# An antibody Fv against a glutamate and its neighboring loops

A glutamate, flanked by tyrosines and prolines, marks this patch of loops on UDP-3-O-[3-hydroxymyristoyl] glucosamine N-acyltransferase from Richelia intracellularis. The binder is an antibody Fv. Structures and binding changes alike are computed rather than measured, reflecting how each variant's predicted interface is rated.

Target: MLSPEVHSSAVIYPTAKIGNEVCVGANVVIQEGVEIGKDVCIHPNVLIYPQVRIGNHTVLHANCIIHERTQSWYKLCNS

Starting Fv: VH: EVQLQESGPSLVKPSQTLSLTCSVTGDSISSGLWSWIRKFPGNKLEYMGYILKDGSTEYHPSLKSRISITRDTSKNQHYLQLSSVTTEDTATYYCANGVEEYWGEGTLVTVSA VL: DIVLTQSPATLSVTPGDSVSLSCRASQSVQLVLHWYQQKSHESPRLLIKYATYSASGIPSRFSGSGSGTDFTLSINSVETEDFGMYFCQQNLKFPRTFGGGTKLEIK

Co-folded model of the target and the binder:
Amino acid sequence: MLSPEVHSSAVIYPTAKIGNEVCVGANVVIQEGVEIGKDVCIHPNVLIYPQVRIGNHTVLHANCIIHERTQSWYKLCNS
Amino acid sequence: EVQLQESGPSLVKPSQTLSLTCSVTGDSISSGLWSWIRKFPGNKLEYMGYILKDGSTEYHPSLKSRISITRDTSKNQHYLQLSSVTTEDTATYYCANGVEEYWGEGTLVTVSA
Amino acid sequence: DIVLTQSPATLSVTPGDSVSLSCRASQSVQLVLHWYQQKSHESPRLLIKYATYSASGIPSRFSGSGSGTDFTLSINSVETEDFGMYFCQQNLKFPRTFGGGTKLEIK
Repeated sequence: MLSPEVHSSAVIYPTAKIGNEVCVGANVVIQEGVEIGKDVCIHPNVLIYPQVRIGNHTVLHANCIIHERTQSWYKLCNS
Repeated sequence: EVQLQESGPSLVKPSQTLSLTCSVTGDSISSGLWSWIRKFPGNKLEYMGYILKDGSTEYHPSLKSRISITRDTSKNQHYLQLSSVTTEDTATYYCANGVEEYWGEGTLVTVSA
Repeated sequence: DIVLTQSPATLSVTPGDSVSLSCRASQSVQLVLHWYQQKSHESPRLLIKYATYSASGIPSRFSGSGSGTDFTLSINSVETEDFGMYFCQQNLKFPRTFGGGTKLEIK
């Protein structure tokens, strides 16, 4: 399967772009204009702020809040 | 500092197209999410839609047939067009950025014959 | 559309009082709930993002709590500059929606 595997509880905005071989865990929120590369693993309860770009082969750990540091935005990741 | 300022006519007749400009200083509109929100009499707020850095848009379903959000990155401006207005479109119109951390001052637009 | 219901509609207080404003969602918005303040003749100002995180430059007397469907904005020791309108807003699902507001006014 080349298409993303997305848990039914995840919320993905229509303008988000999701690459192949992506797994999206429970209660993940992917906001407007997010770009997800290929082969990305997104663990449960991750929140990705609008316009964030995630590179290929990335693992986002559970409960992280991800945003770029642009004009007071922060990248937050709890291990 | 990021500053946003709405401009355009304060009075529009029914059936006409409402056209507003958001002028942005302190940031480039090519690197963000830019949106329009309106506040009706009685303090009801409605999120109208947004435009992304790649030019893609998403609009409130009730407005989709008559709304257009566009931009001119060389002028650092983005625009709202709302066609076929009625008196129910009378509101204060705001432009905003990102997760609405920065708002313009708002401009009142009255739709009246 | 996710409906946000704010209560009370009006809250009359004396400066120095501590107050809580309620926002309830028609379905879970997880933590994607924001609070705004709007004073007369001013633009809205972001106070709290993602239920509990203070926006930059916001006084510590403002705090947010809650998740899912029930959210609270608390103001510890209201100051005269705090009177105005308070709105909650969700961004879990498009379209983003706002509550009807709570007016905080001097008693």

Binder residues carry HC or LC for the heavy or light chain, and unprefixed residues are the target's. Numbering is sequential along each chain, with no antibody scheme. Each variant is compared with the parent sequence, the best design so far.

## Around target E32

Swap in HC L52->H, LC N91->E and LC R96->I and the Fv ends up a far weaker predicted binder. In the parent, LC R96 forms a salt bridge with that glutamate, E32, while LC N91 hydrogen-bonds to Y13, Q31 and E32, and HC L52 rests against T15 and G33. The variant has no reliable placement, but removing a positive charge and adding a negative one beside E32 is plausibly repulsive.

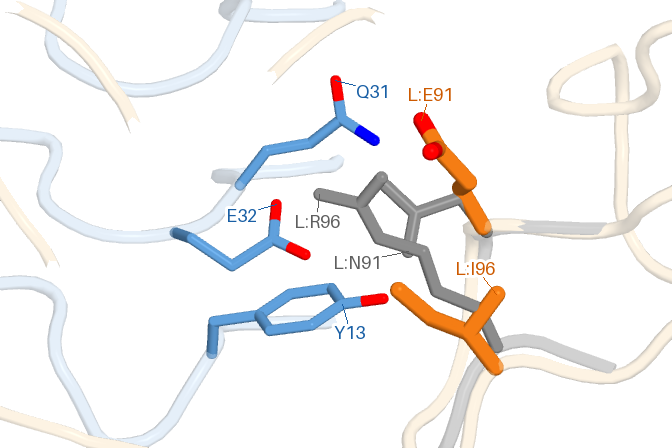
LC N91->E and LC R96->I are laid onto the parent's pose near Y13, Q31 and E32, with old side chains gray, new ones orange and target residues blue. Here and below, any dashes link polar atoms that lie close in one sampled model; the text follows the consensus of the predictions, so the two can differ.

For the variant with HC L33->F, HC E58->L and LC Q30->I, predicted binding persists about unchanged. The larger HC F33 keeps the leucine's contact with E32 and reaches P50 and Q51. Meanwhile, HC L58 gives up the packing against P14, LC N91 loses its bond to E32, and LC position 30 remains peripheral. Gains and losses may cancel, and the parent sequence stays.

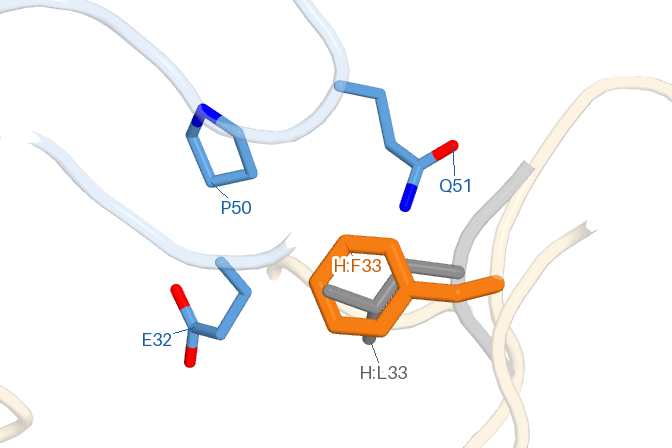
HC L33->F is shown with target E32, P50 and Q51.

## The CDR-L2 and CDR-H2 flanks

Incorporating HC E101->D and LC Y50->D is not expected to alter affinity much, and neither is kept. LC Y50 hydrogen-bonds to Q31 and lies against L47 and Y49, whereas the aspartate holds only Y49, adding a hydrogen bond that may compensate. The bond from LC N91 to E32 goes again. Neither acid at HC position 101 steadily touches the target.

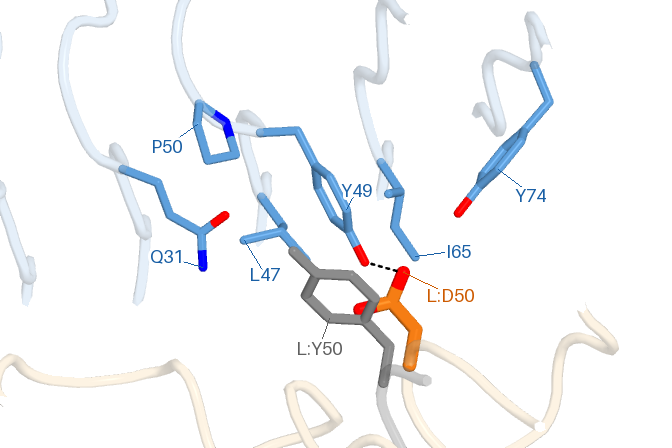
LC Y50->D is shown with target Q31, L47 and Y49.

Swap in HC K53->R and HC T57->Y and the Fv ends up a stronger predicted binder, so both mutations enter the parent sequence. The contacts do not explain the gain. HC R53, like the lysine, sits near the like charge of target R53, and HC Y57 only grazes T15, as the threonine does. Elsewhere, HC S56 settles against T15 and LC F94 eases away from Y13.

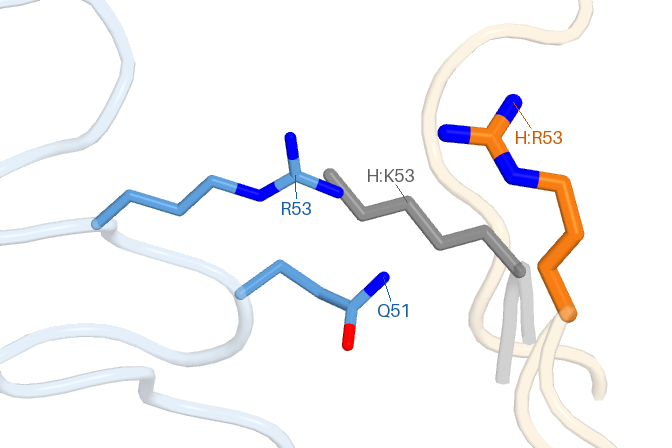
HC K53->R is shown with target Q51 and R53.

For the variant with HC Y50->F and LC Y50->W, predicted binding deteriorates sharply, leaving no dependable pose. HC Y50 lies against T15 and E32 and hydrogen-bonds to T15, which a phenylalanine side chain cannot do. Tryptophan may also be too bulky where LC Y50 meets Q31, L47 and Y49. Either mutation could be responsible.

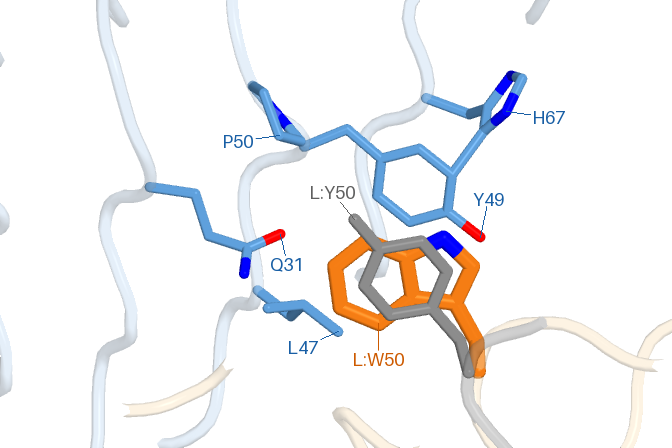
LC Y50->W is laid onto the parent's pose near target Q31, L47 and Y49.

Incorporating HC Y57->I and LC Y50->V leaves computed affinity about the same, and the parent stands. LC V50 loses the hydrogen bond to Q31 but fits against L47, Y49 and I65, a largely nonpolar surface that should suit valine. HC I57 drops the faint contact with T15, and HC S56 also lets go of it. HC R53 gains packing against target Q51 and R53 and a bond to the Q51 backbone.

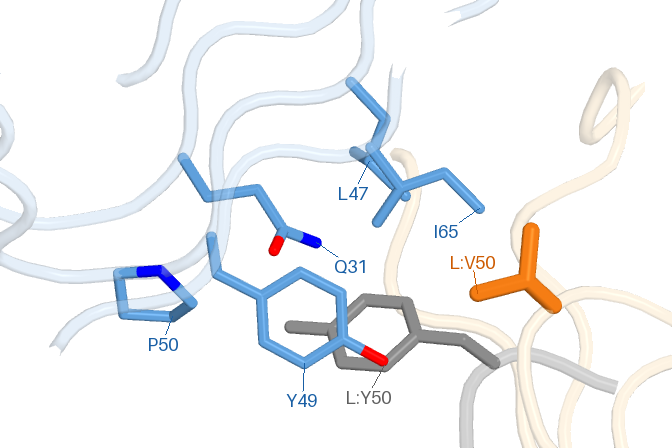
LC Y50->V is shown with target Q31, L47, Y49 and I65.

Swap in HC Y57->T, HC E58->L and LC V32->A and the modelled Fv ends up a weaker binder. HC L58 only brushes P14, where the glutamate packs, and HC T57 has no lasting contact. LC A32 loses the valine's light touch on V29, Q31 and L47. HC S56 leaves T15, and so does HC Y50, whose hydrogen bond moves to E32. Loosening around P14 and T15 may outweigh a new salt bridge from HC R53 to E35, though HC E58->L was tolerated in other company.

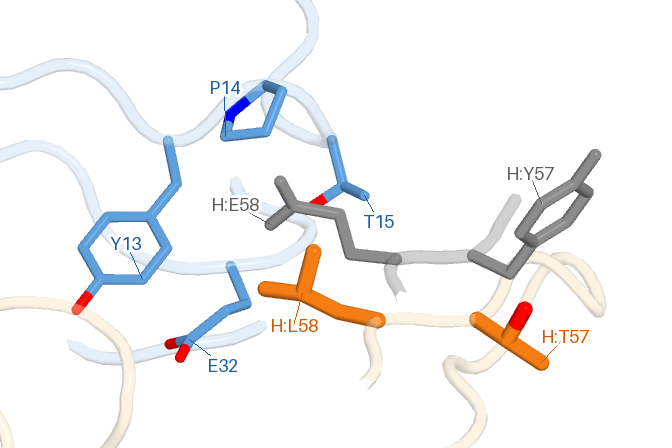
HC E58->L and HC Y57->T are shown with target Y13, P14, T15 and E32.

## The light chain from Y13 to I65

For the variant with LC N91->F and LC F94->L, computed binding deteriorates greatly, and the complex cannot be placed with confidence. The LC N91 backbone bonds to Y13 and Q31, and its side chain to Y13 and E32. A phenyl ring cannot make those side-chain bonds and may crowd the backbone ones. LC F94 only skims Y13 in this parent, but its replacement could also contribute.

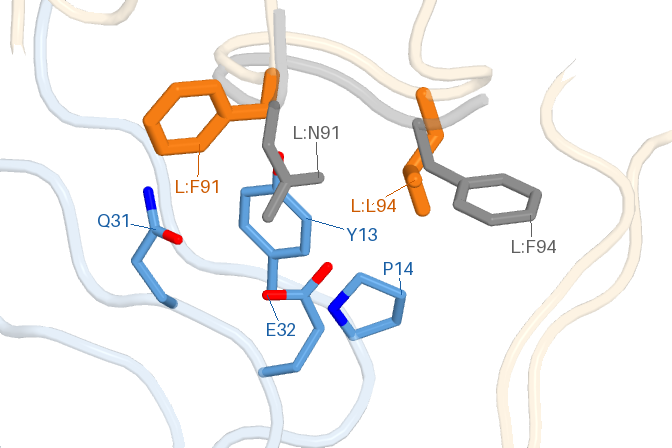
LC N91->F and LC F94->L are shown with target Y13, P14, Q31 and E32.

Incorporating LC Y50->F, LC Y53->H and LC L92->S is predicted to reduce affinity steeply. With no trustworthy pose, we can only reason from the parent. Serine would strip nonpolar cover from V11 and V29, and histidine would offer I65 a smaller, more polar ring. The missing LC Y50 hydroxyl seems a lesser suspect, since the valine variant manages without it.

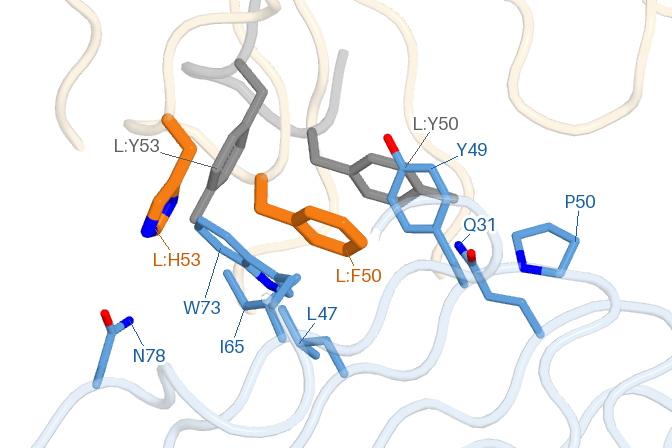
LC Y50->F and LC Y53->H are shown with target Q31, L47, Y49 and I65.

Swap in LC L31->Y and LC Y53->F and the prediction is a weaker binder. LC L31 has no stable contact, whereas the tyrosine bonds to the N45 backbone and lies against L47 and I65. LC F53 still meets I65, while LC K93 picks up V11 and LC F94 regains Y13. The added contacts leave the decline unexplained.

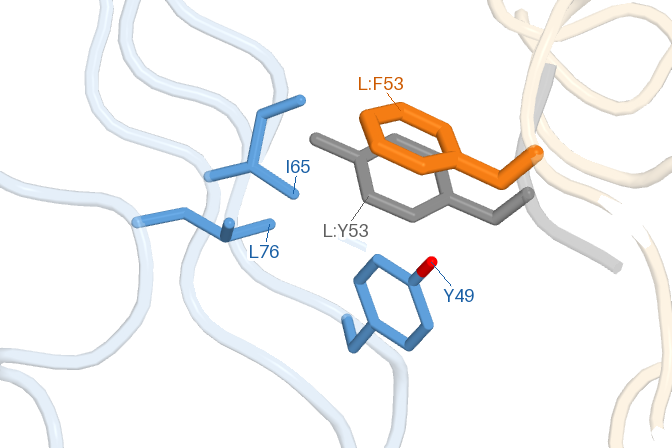
LC Y53->F is shown with target Y49, I65 and L76.

## Where both chains meet E32

For the variant with HC S31->L, HC E58->R and LC R96->K, modelled binding falls heavily and no clear pose emerges. In the parent, HC S31 makes a backbone hydrogen bond to Q51, HC E58 rests on P14, and LC R96 pairs with E32. Lysine keeps the charge but lacks arginine's reach and forked hydrogen-bonding group. That may matter, as may the charge reversal beside P14.

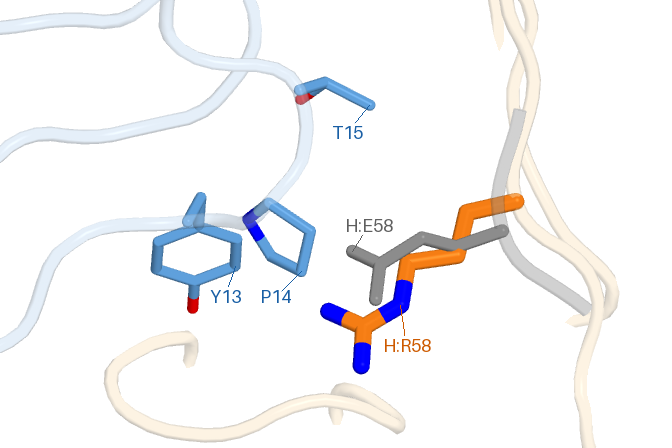
HC E58->R is shown with target Y13, P14 and T15.

Incorporating HC Y50->R and HC E101->Y is expected to reduce affinity drastically, and the placement is again uncertain. HC E101 has no regular partner on the target, so suspicion falls on losing HC Y50. A flexible arginine probably cannot reproduce the ring's fit against T15 and E32, despite its complementary charge.

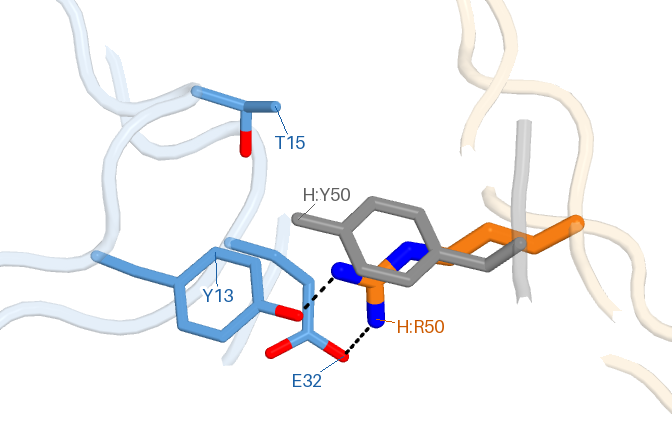
HC Y50->R is shown with target Y13, T15 and E32.

Swap in HC L33->R and LC R96->K and the Fv ends up a much weaker predicted binder, without a settled pose. Both parent residues meet E32, the leucine by packing and the arginine by a salt bridge. Extra positive charge appears to be no substitute for that geometry, although the two mutations cannot be separated.

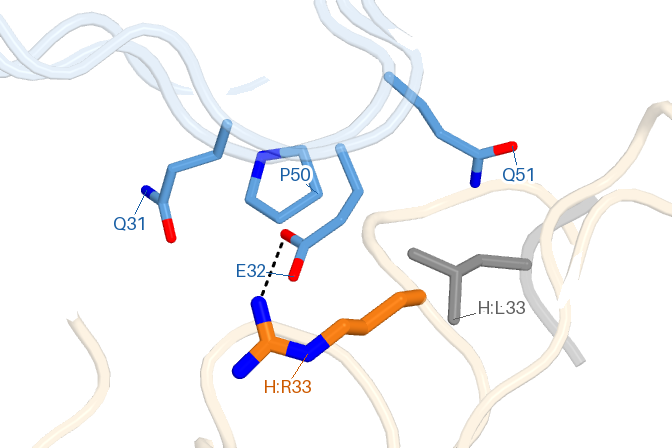
HC L33->R is shown with target Q31, E32, P50 and Q51.

## The CDR3 loops and the rim

For the variant with HC S56->D, HC G98->L and LC N91->A, predicted binding improves greatly, and all three join the parent sequence. HC D56 keeps the serine's contact with T15 and adds a salt bridge to K17. Where the glycine has no steady contact, HC L98 makes a backbone hydrogen bond to Y49, as HC V99 now does, suggesting a better-seated CDR-H3.

LC A91 gives up the asparagine's side-chain bonds but retains the backbone bonds to Y13 and Q31. Nearby, LC V32 closes onto V29 and LC F94 onto Y13. No single mutation can take the credit.

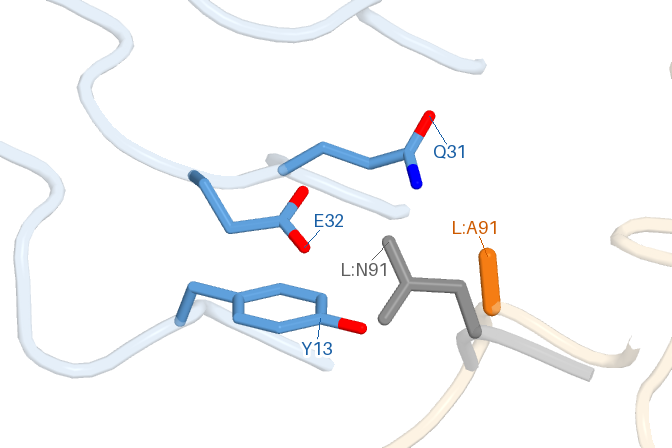
LC N91->A is shown with target Y13, Q31 and E32.

Incorporating HC G32->H and LC Q30->T is predicted to reduce affinity severely. Both positions make only glancing contacts before and after, the first with Q51 and the second around V29. HC L33 shifts from P50 to Q51, HC L52 gains G33, and HC D56 loses its packing against T15. Replacing glycine may strain CDR-H1, but these small shifts hardly explain so large a loss.

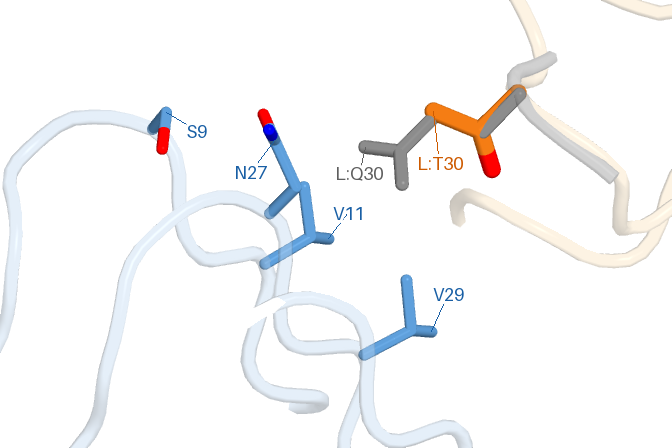
LC Q30->T is shown with target S9, V11, N27 and V29.

## The whole interface

The best design carries HC K53->R, HC S56->D, HC T57->Y, HC G98->L and LC N91->A. It is predicted to bind far better than the starting Fv, with moderate confidence in the interface.

Final Fv: VH: EVQLQESGPSLVKPSQTLSLTCSVTGDSISSGLWSWIRKFPGNKLEYMGYILRDGDYEYHPSLKSRISITRDTSKNQHYLQLSSVTTEDTATYYCANLVEEYWGEGTLVTVSA VL: DIVLTQSPATLSVTPGDSVSLSCRASQSVQLVLHWYQQKSHESPRLLIKYATYSASGIPSRFSGSGSGTDFTLSINSVETEDFGMYFCQQALKFPRTFGGGTKLEIK

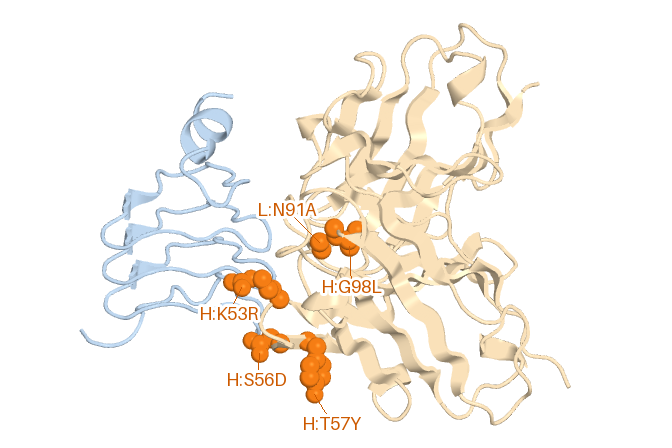
The final complex has the target in pale blue and the binder in pale orange, with side chains that differ from the start as orange spheres.

The predictions favor meeting E32 with arginine at LC 96, a nonpolar side chain at HC 33, and tyrosine at HC 50, which also bonds to T15. The best model sets aspartates at HC 54 and HC 56 against K17, and the backbone of HC 98 and HC 99 against Y49. A small residue at LC 91 preserves the backbone bonds to Y13 and Q31.

Leucine at LC 92 covers V11 and V29, and tyrosine at LC 53 covers I65. LC 50 is more forgiving, with aspartate and valine both appearing in neutral variants.

Because the mutations come in groups, the cautions are inferences. The predictions disfavor bulky or acidic residues at LC 91, replacing LC R96 or HC Y50, crowding more arginines around E32, and making the light chain's nonpolar contacts around V11, V29 and I65 more polar.